Mutating a Nanobody Against a Cell Wall Hydrolase

The surface of the cell wall hydrolase covered by this nanobody consisted mostly of loops, with some helical residues and a short strand. It mixed aromatic and aliphatic side chains with charged groups and exposed backbone. All structures and binding effects described here were predicted by a model, and none is an experimental finding.

Target sequence: MLDQALLCLATTIYMESAHEPREAQIAVGYVLMRRAEFEHKNVCNEMKRPAQFSWYGLVKPPSVIRQEYKNIAYRVLHRLEVDYSYGATHFHDTTIKKPRSWIGLQPVVKWSNLIFYKQGGSKYARNP

Starting nanobody: QVKLEESGGGSVQAGGSLRLSCAASGHIPRRVVMGWFRQVPGKEREGVARIKLGKDATWYADSVRDRFTISQDNAKNTVYLQMNSLKLEDTAIYYCTLISLGPMGSGVLTEVWGQGTQVTVSS

Predicted complex (target, then binder):
């Protein structure tokens, strides 16, 4: 079944990071894969989860995704790229501030206009 | 703050065409969806068309698909709604909207609405 996970991953990379550097595009791909727990069957469902990806539910992506994004998606799906997100689970663009609900997430890397975050070590107990 | 300036509404006979414009100004976020809602008095607002600025990604309500086309001049932060083959049921107040896309996991940050422009289709 196919290339469903590949198409969902490529679509997300395009919609979130087209015109960003390759490293950012790869990092976005790894964030989605990590949230899908690296299970191919979960990729499309994670993309569709409410409030997870900014564009979903507001606009329809192009019916044909350019080959460059499919190539990146393929390599990320099969873990053939360095994880340029360095384990991130969240990201936002530089025109906004870190959300308050992201307390406990620490910045890991910035690639151009995208800042990536993961759960950081804390000296304080986390909420349940 | 973001400000929306709408133009292009008016009266037209059924079968005719109109083109709405909406220019965004102020501190416009990098990742936005712009578009149009419409409201017939006494009824709920309904989405008409949306476009993600700088991307080839649109959405249309079924009732307007193939008759309306949303487009953008990204350099001017302006969107256009070309409305062709207008019908009586297209009569409404059309509101330009700008939706600021939030960080992953936060959903929509803000919505900005224009003052609305009347479109009246007569037979």
């Amino acid at each position: 079944m196919l290339d469903q996970a590949l198409l969902c991953l490529a679509t997300t990379i395009y919609m979130e990071s087209a015109h960003e550097p390759r490293e950012a595009q790869i990092a976005v791909g790894y964030v989605l894969m990590r949230r899908a727990e690296f299970e191919h069957k979960n990729v499309c469902n994670e993309m569709k989860r409410p409030a997870q990806f900014s564009w979903y539910g507001l606009v329809k992506p192009p019916s044909v995704i350019r080959q460059e994004y499919k190539n990146i998606a393929y390599r990320v799906l099969h873990r053939l790229e360095v994880d340029y997100s360095y384990g991130a689970t969240h990201f936002h663009d530089t025109t906004i501030k870190k959300p308050r609900s992201w307390i406990g997430l620490q910045p890991v890397v910035k690639w151009s206009n995208l800042i990536f975050y993961k759960q950081g070590g804390s000296k304080y107990a986390r909420n349940p | 703050q973001v400000k929306l300036e709408e133009s292009g509404g008016g009266s037209v006979q059924a079968g005719g065409s109109l083109r709405l414009s909406c220019a965004a100004s102020g501190h416009i976020p990098r990742r936005v969806v712009m578009g149009w809602f419409r409201q017939v008095p006494g009824k709920e607002r309904e989405g008409v068309a949306r476009i993600k600025l700088g991307k080839d990604a649109t959405w249309y309500a079924d009732s307007v698909r193939d008759r309306f086309t949303i487009s953008q001049d990204n350099a001017k932060n302006t969107v256009y709604l070309q409305m062709n083959s207008l019908k009586l049921e297209d009569t409404a107040i059309y509101y330009c909207t700008l939706i600021s896309l939030g960080p992953m996991g936060s959903g929509v940050l803000t919505e900005v609405w224009g003052q609305g422009t009347q479109v009246t289709v007569s037979s």

Numbering runs sequentially along each chain, without an antibody scheme. Residues belong to the binder unless marked as the target's, and CDR1 to CDR3 are its binding loops.

The first candidate was R50H+G102S. In CDR2, R50 lay against target L58 and hydrogen-bonded to its backbone, while G102 in CDR3 grazed target S54 and I96. The pair left the nanobody a weaker predicted binder than the starting design. The complex could not be modelled reliably, so the cause remained unclear.

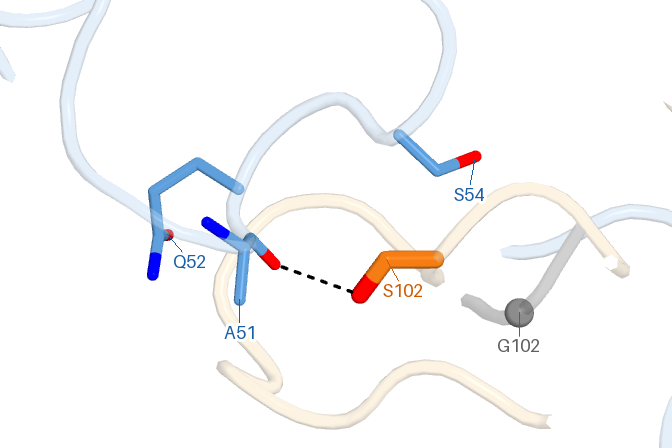
G102S near target A51, Q52 and S54, with the old side chain gray, the new one orange and target residues blue. Throughout, dashed lines are the polar contacts of just the one model drawn; a bond that most other predictions lack is treated as absent in the text.

K55H replaced a CDR2 lysine that rested on target Y14, M15 and A18. After this mutation, the binder was predicted to hold on far more tightly than the starting design, and it became the current lead. H55 lay against target Y14, perhaps favoring ring-to-ring contact. Elsewhere, R30 gained a salt bridge to target E20.

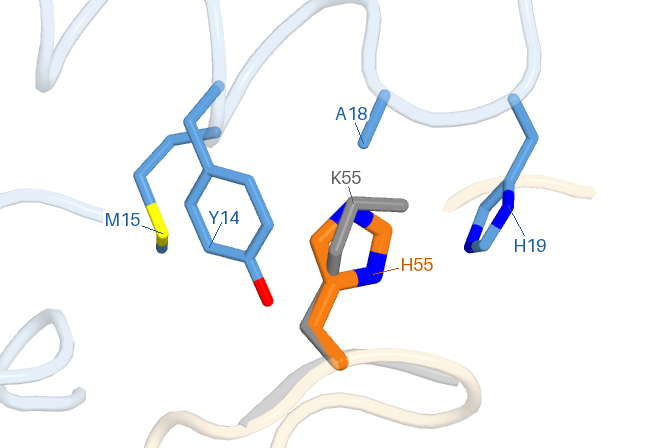
K55H beside target Y14, M15, A18 and H19.

S106K lengthened a CDR3 serine that only brushed target A51 and P99. The binder was now expected to bind more readily, and the mutation was kept. K106 leaned on target P99, and K52 met target W55, so added packing probably helped.

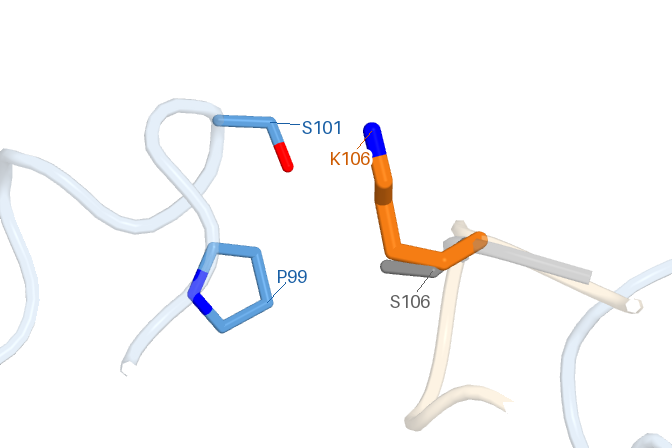
S106K with target P99 and S101.

In T58P+P103L, the CDR2 threonine had shared a backbone hydrogen bond with target K60, and the CDR3 proline had nestled among target H92, I96, P99 and W102. The pair made a far weaker predicted binder. Its pose shifted, P58 had no stable contact, and L103 lost target H92. Proline lacks a backbone amide hydrogen, which may explain the broken bond, but neither mutation was tested alone.

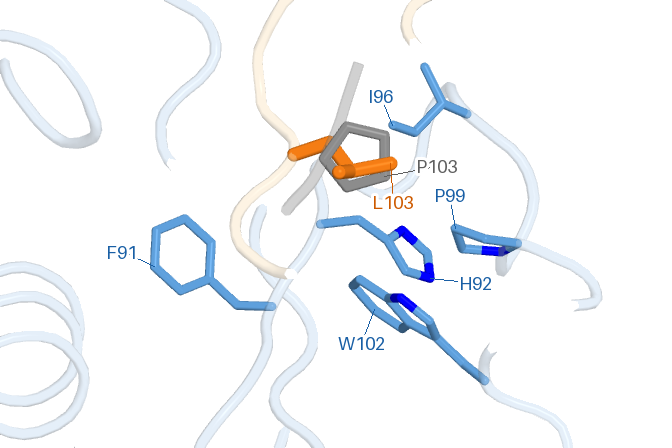
P103L among target F91, H92, I96, P99 and W102.

G54N added a side chain to a CDR2 glycine whose backbone bonded to target H19. Afterward, the modelled binder held on more loosely than the current lead. N54 kept that hydrogen bond, so the contacts did not explain the decline.

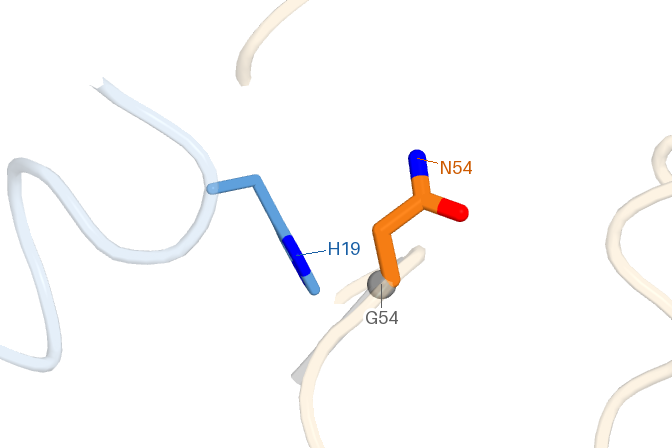
G54N beside target H19.

G102K placed lysine at a CDR3 glycine whose backbone by now bonded to target S54. The candidate was predicted to bind much less readily. The bond survived, but K52 lost target W55 and K106 lost target P99, suggesting that the added bulk disturbed the surrounding fit.

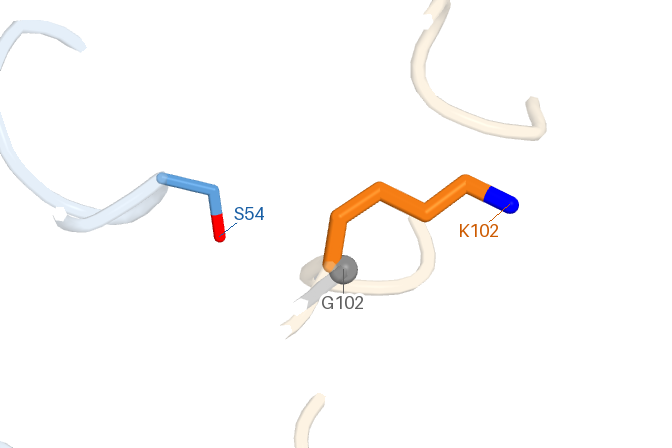
G102K beside target S54.

R30S+G102S changed the same glycine along with a CDR1 arginine that formed a salt bridge with target E20 and touched target D93, T95 and N113. This left a far weaker binder in the model. S30 hydrogen-bonded to target D93 and S102 kept the backbone bond, but the salt bridge vanished, as did the bond from G105 to target A51. Either mutation could have contributed.

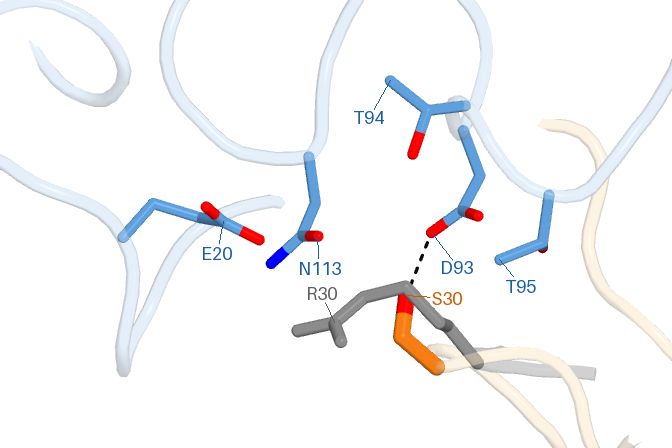
R30S among target E20, D93, T94, T95 and N113.

A57V enlarged a CDR2 alanine seated against target M15 and V59. With valine there, the predicted hold was far looser than the current lead's. V57 additionally reached target P61 and P62, but D56 lost its contacts with target Y14 and P62. The branched side chain apparently crowded its neighbor away.

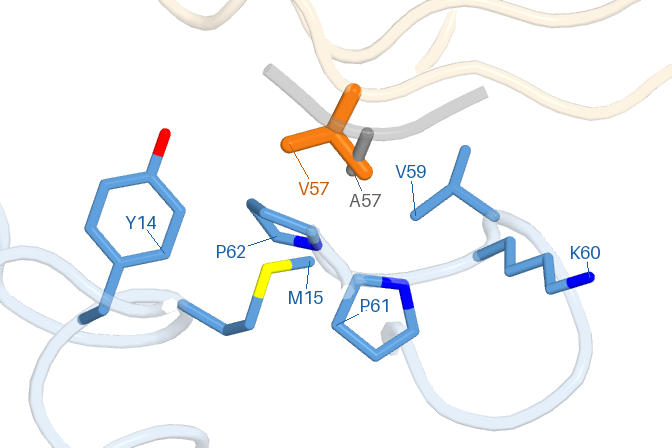
A57V among target Y14, M15, V59, K60, P61 and P62.

V108T introduced a hydroxyl at a CDR3 position that skimmed target S54 and L58. The binder was expected to bind about as before, and the current lead stayed. Threonine, similar in shape to valine, made the same marginal contacts.

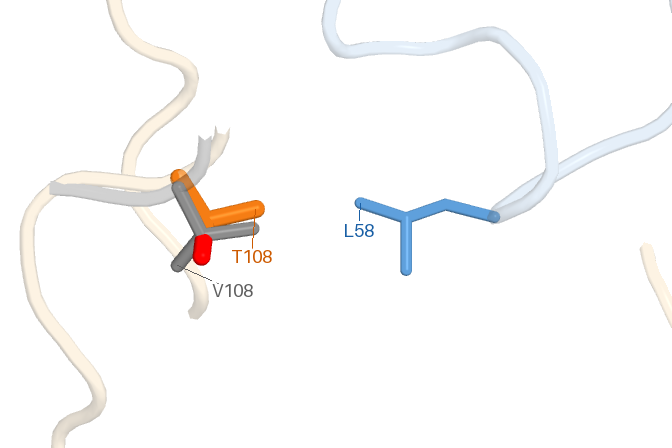
V108T near target L58.

K52M+K106T replaced two lysines. In CDR2, K52 touched target M15 and W55 and bonded to the former's backbone, while K106 rested on target P99. Together the mutations made a far stronger predicted binder, which became the current lead. M52 made only light contact, whereas T106 kept target P99 and added a backbone hydrogen bond to target A51. R31 now bonded to the backbone of target M15. Better backbone pairing or a lower cost of burying charge may have helped, but the credit could not be divided.

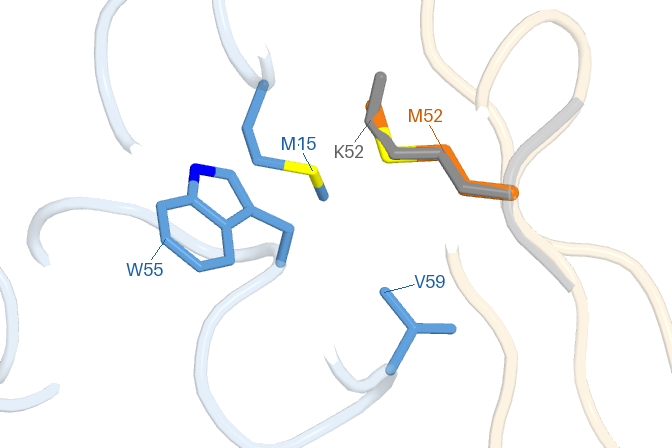
K52M with target M15, W55 and V59.

G107D altered a CDR3 glycine paired backbone to backbone with target A51. After the change, the computed hold was looser than the current lead's. D107 lost that pairing and G105 lost its bond to target Q52, possibly because this stretch relied on glycine's flexibility.

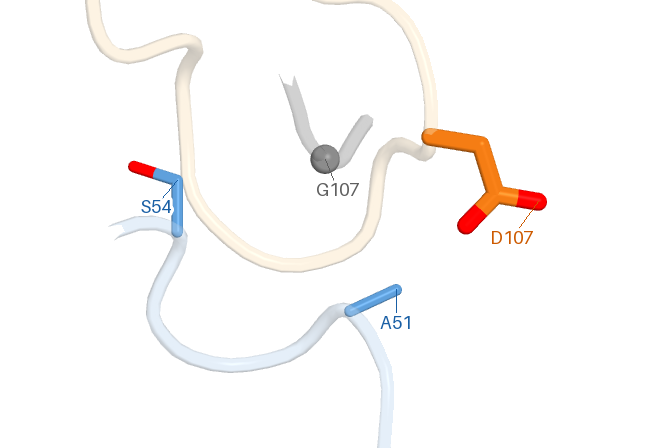
G107D near target A51 and S54.

P103N+G105R changed the proline lying among target H92, I96, P99 and W102, and a CDR3 glycine bonded to target A51 and Q52. Predicted binding remained about as before, and the pair was not kept. N103 hydrogen-bonded to target E16, S54 and D93. R105 made backbone bonds but approached the positive target residues R35 and R49, so repulsion may have offset the gains.

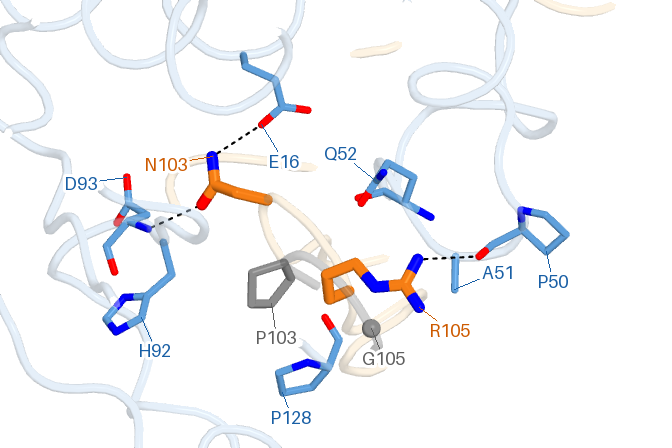
P103N+G105R with target E16, P50, A51, Q52, H92 and D93.

R30L+G107Q revisited the arginine bridged to target E20 and the glycine paired with target A51. The result was a far weaker predicted binder. Leucine preserved the arginine's packing but not its salt bridge, and Q107 lost the backbone pairing. Both losses plausibly mattered.

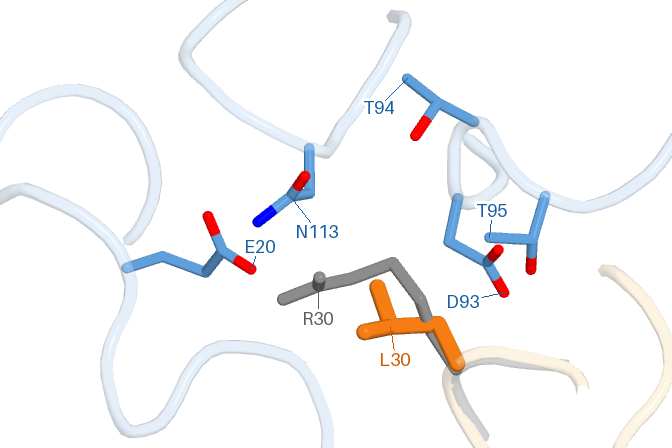
R30L among target E20, D93, T94, T95 and N113.

R31D reversed the charge of a CDR1 arginine that formed a salt bridge with target E16, touched target D93 and bonded to the backbone of target M15. Afterward, the binder was predicted to hold on far more loosely than the current lead. D31 faced those same acidic residues, making repulsion the likely cause.

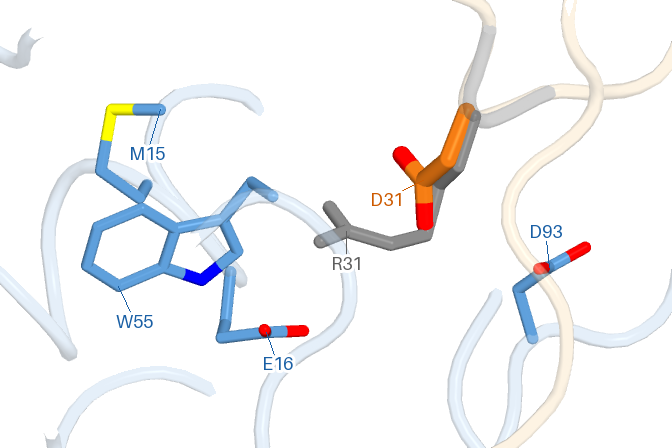
R31D with target M15, E16, W55 and D93.

D56Y replaced a CDR2 aspartate that touched target P62 and bonded through its backbone to target Y14. The binder was expected to bind about as readily as before, so the current lead stayed. Y56 lost target P62 but kept the bond, suggesting that the backbone mattered more than the side chain.

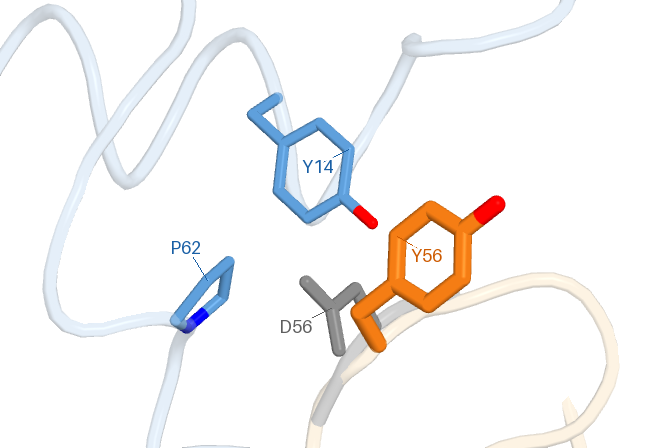
D56Y near target Y14 and P62.

G54D returned to the glycine bonded to target H19. It left an about equally good predicted binder and was not carried forward. Aspartate kept the bond just as asparagine had, leaving their different outcomes unexplained.

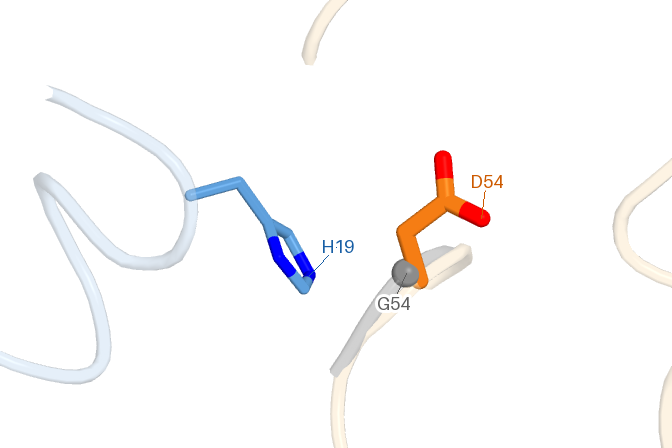
G54D beside target H19.

L109V shortened a CDR3 leucine resting on target I96. With this mutation, the modelled grip was looser than the current lead's. V109 made no lasting contact, probably because it could not reach that hydrophobic side chain.

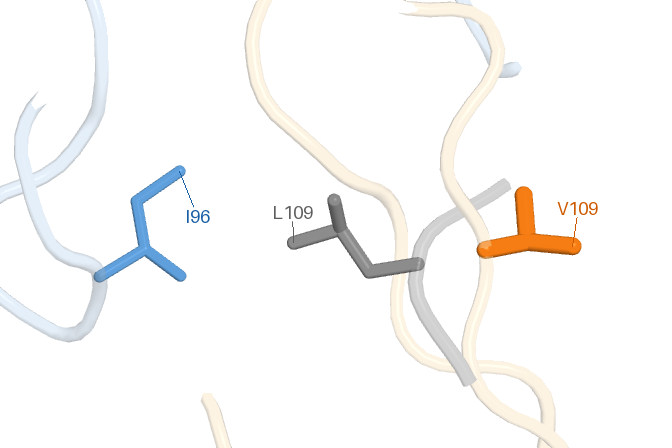
L109V near target I96.

T106D+V108E put acids where threonine had contacted target A51 and P99 and valine had skimmed target S54 and L58. The binder was now predicted to bind far less readily. D106 lost the backbone bond and the proline contact, and E108 found no steady partner. Stripping water from unpaired charges may have been costly, although neither mutation was isolated.

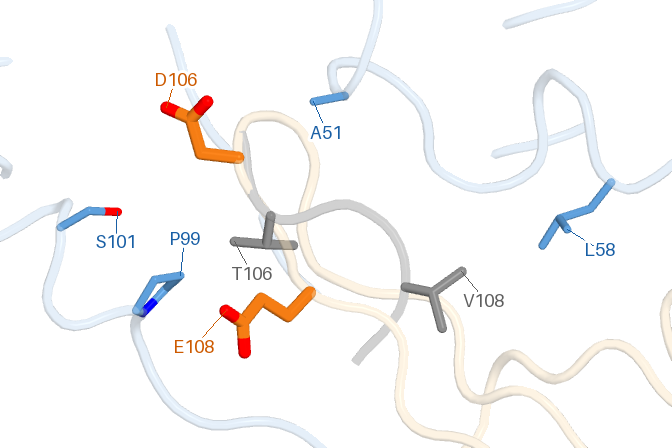
T106D+V108E with target A51, L58, P99 and S101.

The best design overall carried K52M+K55H+S106T, with position 106 having passed through lysine. It was predicted to bind far better than the starting nanobody, and its interface was modelled with confidence.

Final nanobody: QVKLEESGGGSVQAGGSLRLSCAASGHIPRRVVMGWFRQVPGKEREGVARIMLGHDATWYADSVRDRFTISQDNAKNTVYLQMNSLKLEDTAIYYCTLISLGPMGTGVLTEVWGQGTQVTVSS

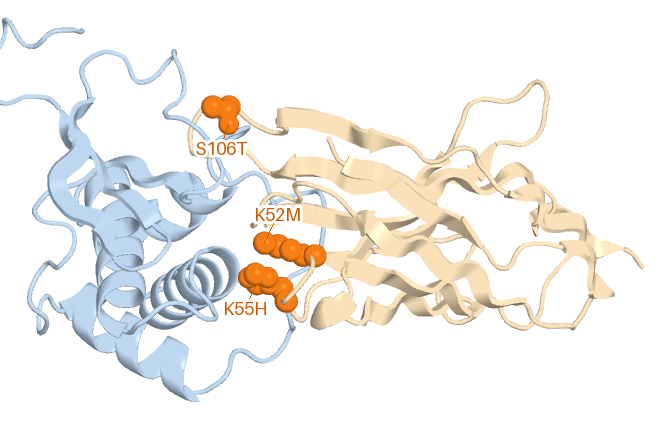
The final complex, with the target pale blue, the binder pale orange and side chains that differ from the start as orange spheres.

For this target, the predictions favored arginines at binder positions 30 and 31, facing the acidic patch of target E16, E20 and D93, with the clearest evidence for R31. In CDR2 they favored histidine at 55 against target Y14, a small alanine at 57 and, less certainly, R50 and T58 bonded to the target's backbone. M52 and T106 were favored as a pair.

In CDR3, the favored design kept glycines at 102 and 107 for close backbone contact with target S54 and A51, and a leucine at 109 long enough to reach target I96. P103 and the unmutated M104 covered the target strand around H90 to H92. Positions 56 and 108 tolerated tyrosine and threonine, respectively. The predictions argued against acid at 31, added bulk at 57 or 102, and mutations that broke backbone pairing with the target's loops.